A nanobody against a DNA 3'-5' helicase

This site on a bilaterian DNA 3'-5' helicase poses a mixed chemical problem: a strand offers backbone hydrogen bonds, while nonpolar side chains lie close to acidic and basic ones. Every structure and change in binding reported here is predicted, not measured.

Target, possibly a single domain: MASPRDIILEVAKKGGFPMPLKELQIEALLCVIEKRDIMAILPTGYGKSLIYQLAPLILKDYYNQQKSVCIVLTPLNSIMQDQIIALQKIGVQACCVDYNCQGGQALFDDDGDEGGAKSDGDVILTVPMSDIADGKFTLVYSHPGALLSTDTGKSLIQNLENKKIISCIAVDEAHMILEW

Starting nanobody: EVQLVESGGGVVQPGGSLRLSCAASGFTFSTYRMSWVRQAPGKGPEWVSSINKEGLIFLYADSVKGRFTISRDNSKNTLYLQMNSLRPEDTALYYCARDKGPGTPSPDLDYLDHSSQGTLVTVSS

Numbering is sequential along each chain, not an antibody scheme. Each mutant is built on and compared with the running best, initially the starting nanobody.

Mutant 1 carries L56H and F58T. Binder Leu56 and Phe58 form backbone hydrogen bonds with target Ile41 and Met39, respectively, and the phenyl ring rests against both. The pair makes predicted binding much weaker. No reliable complex emerges, perhaps because smaller, polar threonine covers the strand poorly.

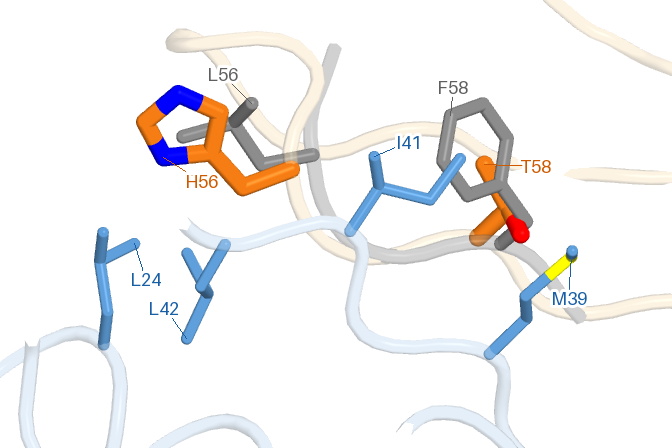
L56H and F58T, with old side chains gray, new ones orange, and target Leu24, Met39, Ile41 and Leu42 blue. Only one of the repeated predictions is pictured each time, with dashes for its possible hydrogen bonds; the text counts only contacts that most of the models share.

Mutant 2 combines I57L and F58M. Binder Ile57 lies against target Glu27 and Ala28 in a helix, and Phe58 against the strand. In this model, the mutations appear to leave the binder about as good at binding, and they are set aside. Leu57 additionally reaches target Ile38 and Ala40, while Met58 keeps the ring's contacts, suggesting that aromaticity is dispensable there.

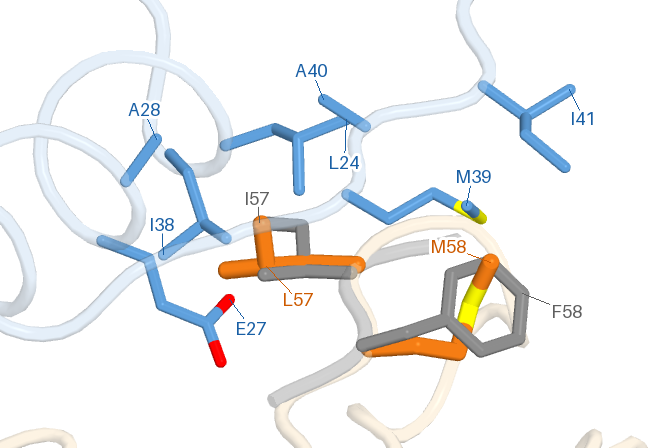
I57L and F58M near target Glu27, Ala28 and Ile38 to Ile41.

Mutant 3 carries F58L, G103N, P105I and P107S. Phe58 covers the strand; in the binder's long loop, Gly103 grazes target Leu30, Pro105 brushes Cys31 and Glu34, and Pro107 leans on Arg36. As a result of these mutations, predicted affinity is essentially neither gained nor lost, and none is kept. Leu58 retains the strand contacts and Ser107 hydrogen-bonds to Arg36, so the interface seems largely preserved.

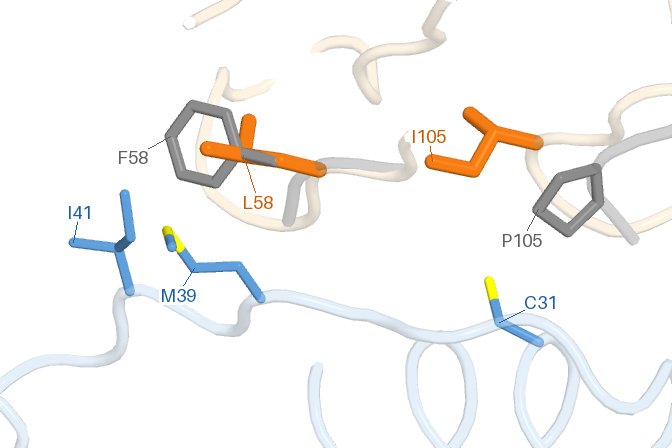
F58L and P105I near target Cys31, Met39 and Ile41.

Mutant 4 introduces N52R, L59K, T104Y and P107E. Binder Asn52 hydrogen-bonds to target Glu27, Leu59 sits among Cys31, Arg36 and Ile38, Thr104 touches Glu34, and Pro107 touches Arg36. The set makes computed binding much weaker. Placement becomes uncertain; lysine may fit badly between nonpolar groups and a positive arginine.

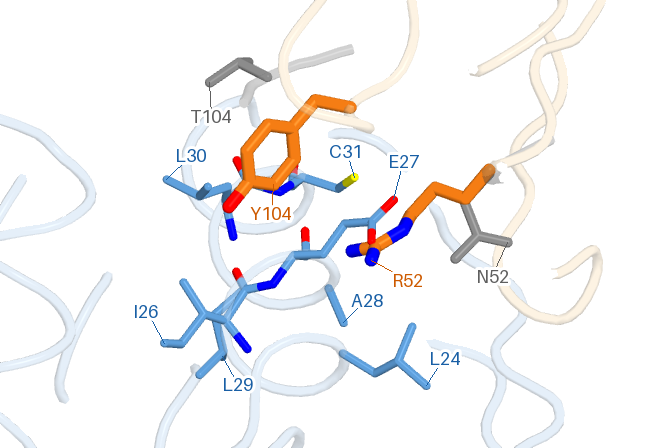
T104Y and N52R overlaid on the earlier pose, near target Glu27, Leu30 and Cys31.

Mutant 5 pairs L56R and I57E, at binder residues touching target Ile41 and the Glu27 helix, respectively. In this model, the pair appears to leave the binder far worse at binding. No dependable arrangement is found, possibly because Glu57 brings negative charge next to target Glu27.

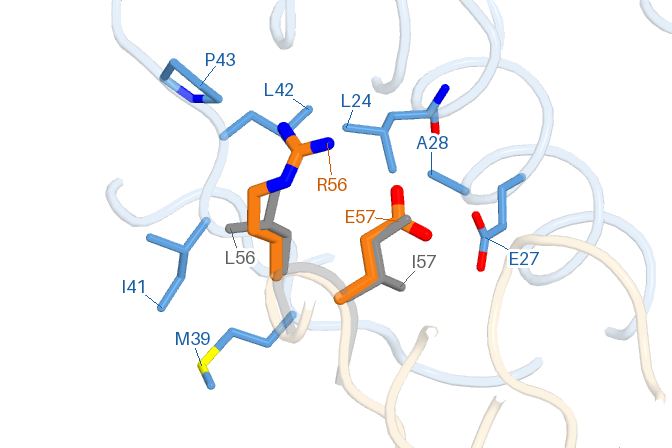
I57E and L56R overlaid on the earlier pose, near target Leu24, Glu27 and Ile41.

Mutant 6 carries N52Y, I57L, F58M and D108H. Binder Asn52 bonds to target Glu27, Ile57 and Phe58 meet helix and strand, and Asp108 has no lasting contact. As a result of these mutations, much predicted affinity is gained, and all four enter the running best. Tyr52 lies against Glu27 without the hydrogen bond, Leu57 spans target Leu24, Glu27, Ala28, Ile38 and Ala40, and Met58 holds the strand. Elsewhere, binder Leu56 gains target Leu24, Tyr60 gains Met39, and Ser106 hydrogen-bonds to Glu34, while Trp47 loses Arg36. Since I57L with F58M is neutral in mutant 2, the gain probably involves Y52Y's broader contact surface, an indirect effect of D108H, or cooperation among the mutations.

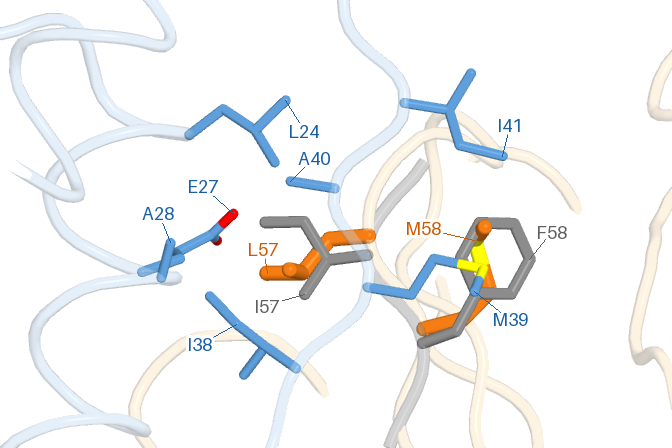
I57L and F58M near target Leu24, Glu27, Ala28 and Ile38 to Ile41.

Mutant 7 pairs Y52G and L59I. Binder Tyr52 covers target Glu27, and Leu59 touches Cys31, Arg36 and Ile38. The pair makes modelled binding much weaker. The complex is unresolved: glycine removes the ring, and isoleucine branches nearer the backbone, either of which could spoil the fit.

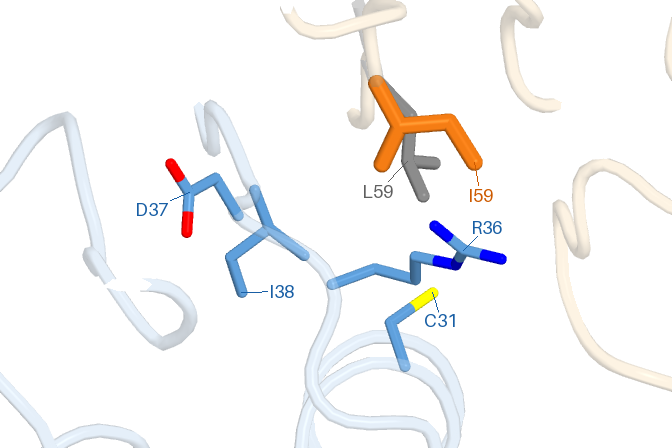
L59I near target Cys31, Arg36, Asp37 and Ile38.

Mutant 8 carries M58E, P105K, S106Y and P107D. Binder Met58 covers the strand, Pro105 grazes target Glu34, Ser106 touches Cys31 and hydrogen-bonds to Glu34 and Arg36, and the Pro107 backbone bonds to Arg36. In this model, the set appears to leave the binder far worse at binding. No trustworthy pose remains; plausibly, glutamate suits the nonpolar strand poorly and tyrosine cannot reproduce serine's bonds.

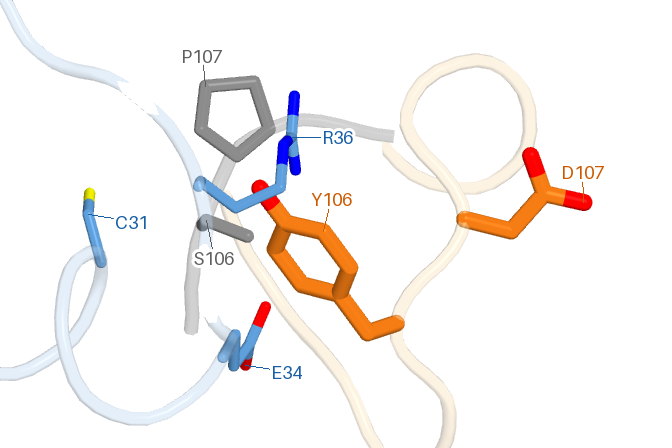
S106Y and P107D overlaid on the earlier pose, near target Cys31, Glu34 and Arg36.

Mutant 9 combines Y52W and L57I. Binder Tyr52 rests on target Glu27, and Leu57 bridges helix and strand. As a result of the pair, much computed affinity is lost. The binder finds no definite position. Isoleucine is tolerated in the starting nanobody, so suspicion falls on tryptophan's bulk, though leucine may matter more in this background.

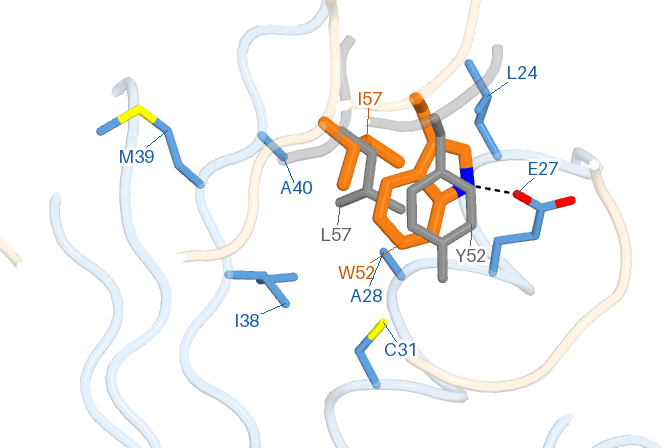
L57I and Y52W near target Glu27, Ala28, Cys31 and Ile38.

Mutant 10 introduces E54R, L56Y, M58V and S106Y. Binder Glu54 sits near the like-charged target Glu27, Leu56 touches Leu24 and Leu42, Met58 covers the strand, and Ser106 bonds to Glu34 and Arg36. The set makes predicted binding much weaker. No convincing complex forms, so any relief of charge repulsion is presumably outweighed by poorer shape elsewhere.

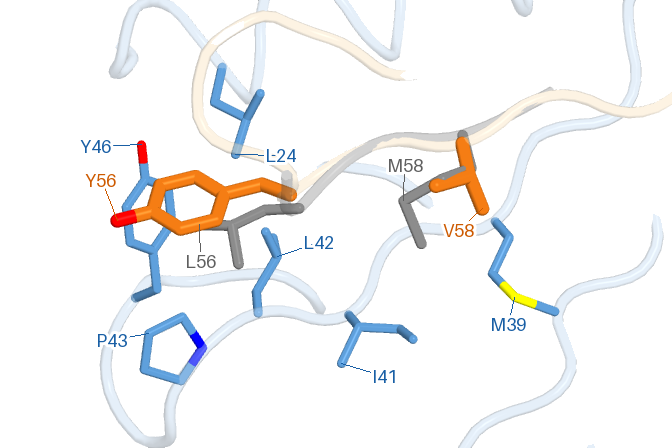
L56Y and M58V overlaid on the earlier pose, near target Leu24, Met39, Ile41 and Leu42.

Mutant 11 carries Y52R, L56F, L57N and P102L. Binder Tyr52, Leu56 and Leu57 cover the target around Glu27, Leu42 and Ala28, respectively; Pro102 has no persistent partner. In this model, the set appears to leave the binder far worse at binding. New contacts cannot be assigned, but polar asparagine probably suits the mostly nonpolar surroundings of position 57 poorly.

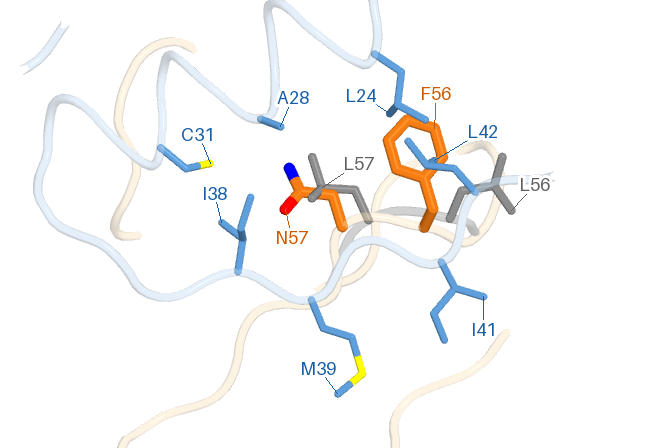
L57N and L56F overlaid on the earlier pose, near target Leu24, Ala28, Ile38 and Leu42.

Mutant 12 combines Y52N, L57M, P102V and S106Q. Binder Tyr52 meets target Glu27, Leu57 spans helix and strand, Ser106 bonds to Glu34 and Arg36, and Pro102 lacks stable contact. With these mutations, much expected affinity is lost. The pose is unreliable; losing the ring or lengthening the serine could each contribute.

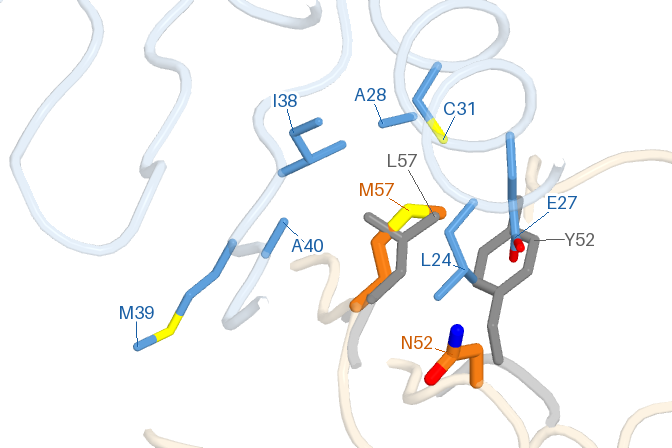
L57M and Y52N near target Leu24, Glu27, Ala28 and Ile38.

Mutant 13 pairs G103N and Y111D, at binder positions with no consistent target contact. The pair makes predicted binding stronger, and both join the running best. Neither new residue steadily touches the target, but binder Pro105 now rests on target Leu30. A shift in the loop is possible, though the contacts do not establish the cause.

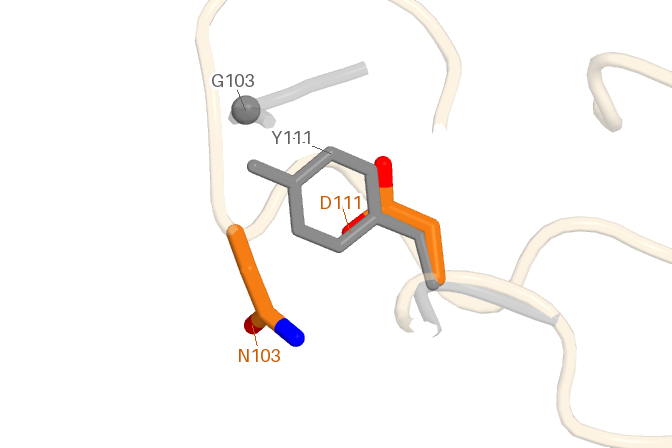
G103N and Y111D, with the old binder overlaid on the new pose and no target residue near enough to draw.

Mutant 14 carries L56I and P105L. Binder Leu56 touches target Leu24 and Leu42 and bonds to Ile41, while Pro105 lies on Leu30 and Glu34. In this model, the pair appears to leave the binder far worse at binding. Ile56 keeps those contacts and adds packing with Ile41; Leu105 trades target Leu30 for Pro4. The contacts hardly explain so large a loss, though altered branching or loop flexibility might.

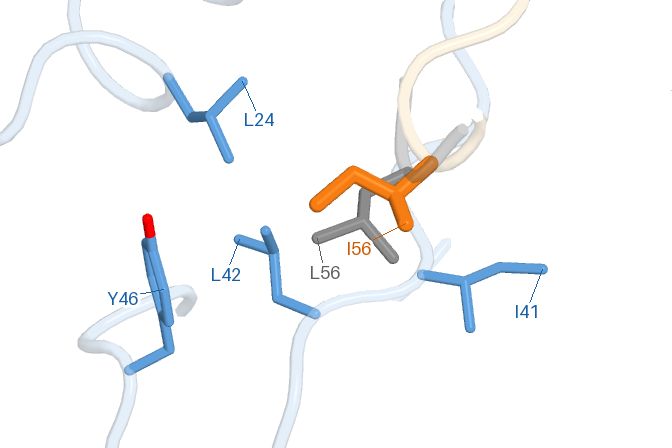
L56I near target Leu24, Ile41, Leu42 and Tyr46.

Mutant 15 introduces L57P, L59P, P105S and S106N. Binder Leu57 and Leu59 both reach target Ile38, while Pro105 and Ser106 both meet Glu34. As a result of the set, much predicted affinity is lost. No credible placement survives, perhaps because prolines distort the binder backbone that pairs with the target strand.

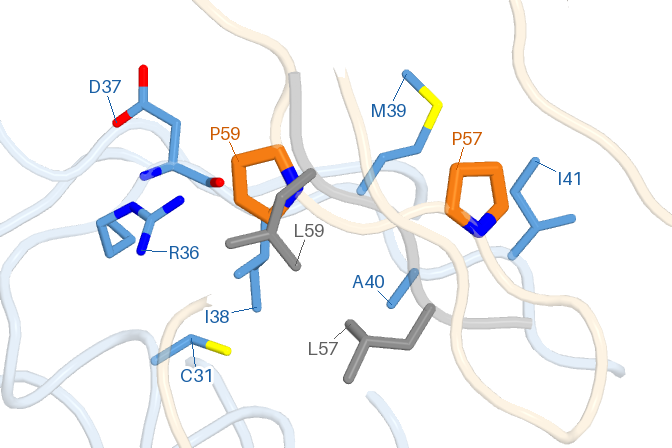
L57P and L59P overlaid on the earlier pose, near target Cys31 and Arg36 to Ile41.

The overall best is mutant 13, carrying N52Y, I57L, F58M, G103N, D108H and Y111D, and predicted to bind far better than the start.

Its sequence: EVQLVESGGGVVQPGGSLRLSCAASGFTFSTYRMSWVRQAPGKGPEWVSSIYKEGLLMLYADSVKGRFTISRDNSKNTLYLQMNSLRPEDTALYYCARDKGPNTPSPHLDDLDHSSQGTLVTVSS

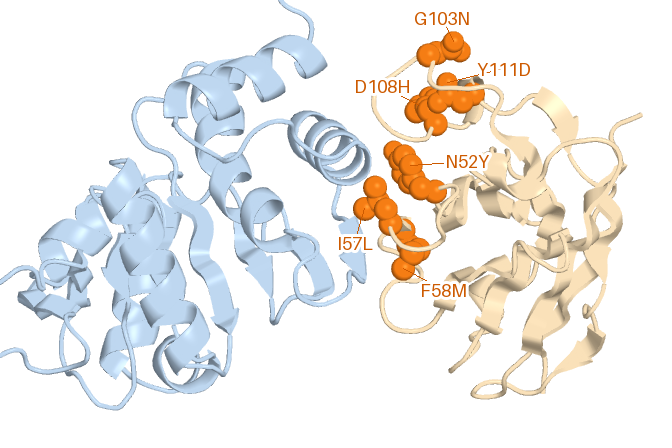
The final complex, with target pale blue, binder pale orange, and side chains that differ from the start as orange spheres.

The predictions favor a binder whose backbone at positions 56 and 58 pairs with target Ile41 and Met39, supported by nonpolar side chains: leucine at 56, 57 and 59, and methionine at 58, where phenylalanine and leucine also serve in the starting background. They favor Tyr52 against target Glu27 and Cys31, Pro105 against Leu30, and a small Ser106 bonding to Glu34 and Arg36. The binder's Pro107 backbone also bonds to Arg36, and its Lys65 forms a salt bridge with target Asp37. Combinations to avoid put charged, polar or proline residues at 56 to 59, reshape Leu56 or Leu59, replace Tyr52, or enlarge Ser106. Because every mutant changes several residues, each single-position preference remains an inference.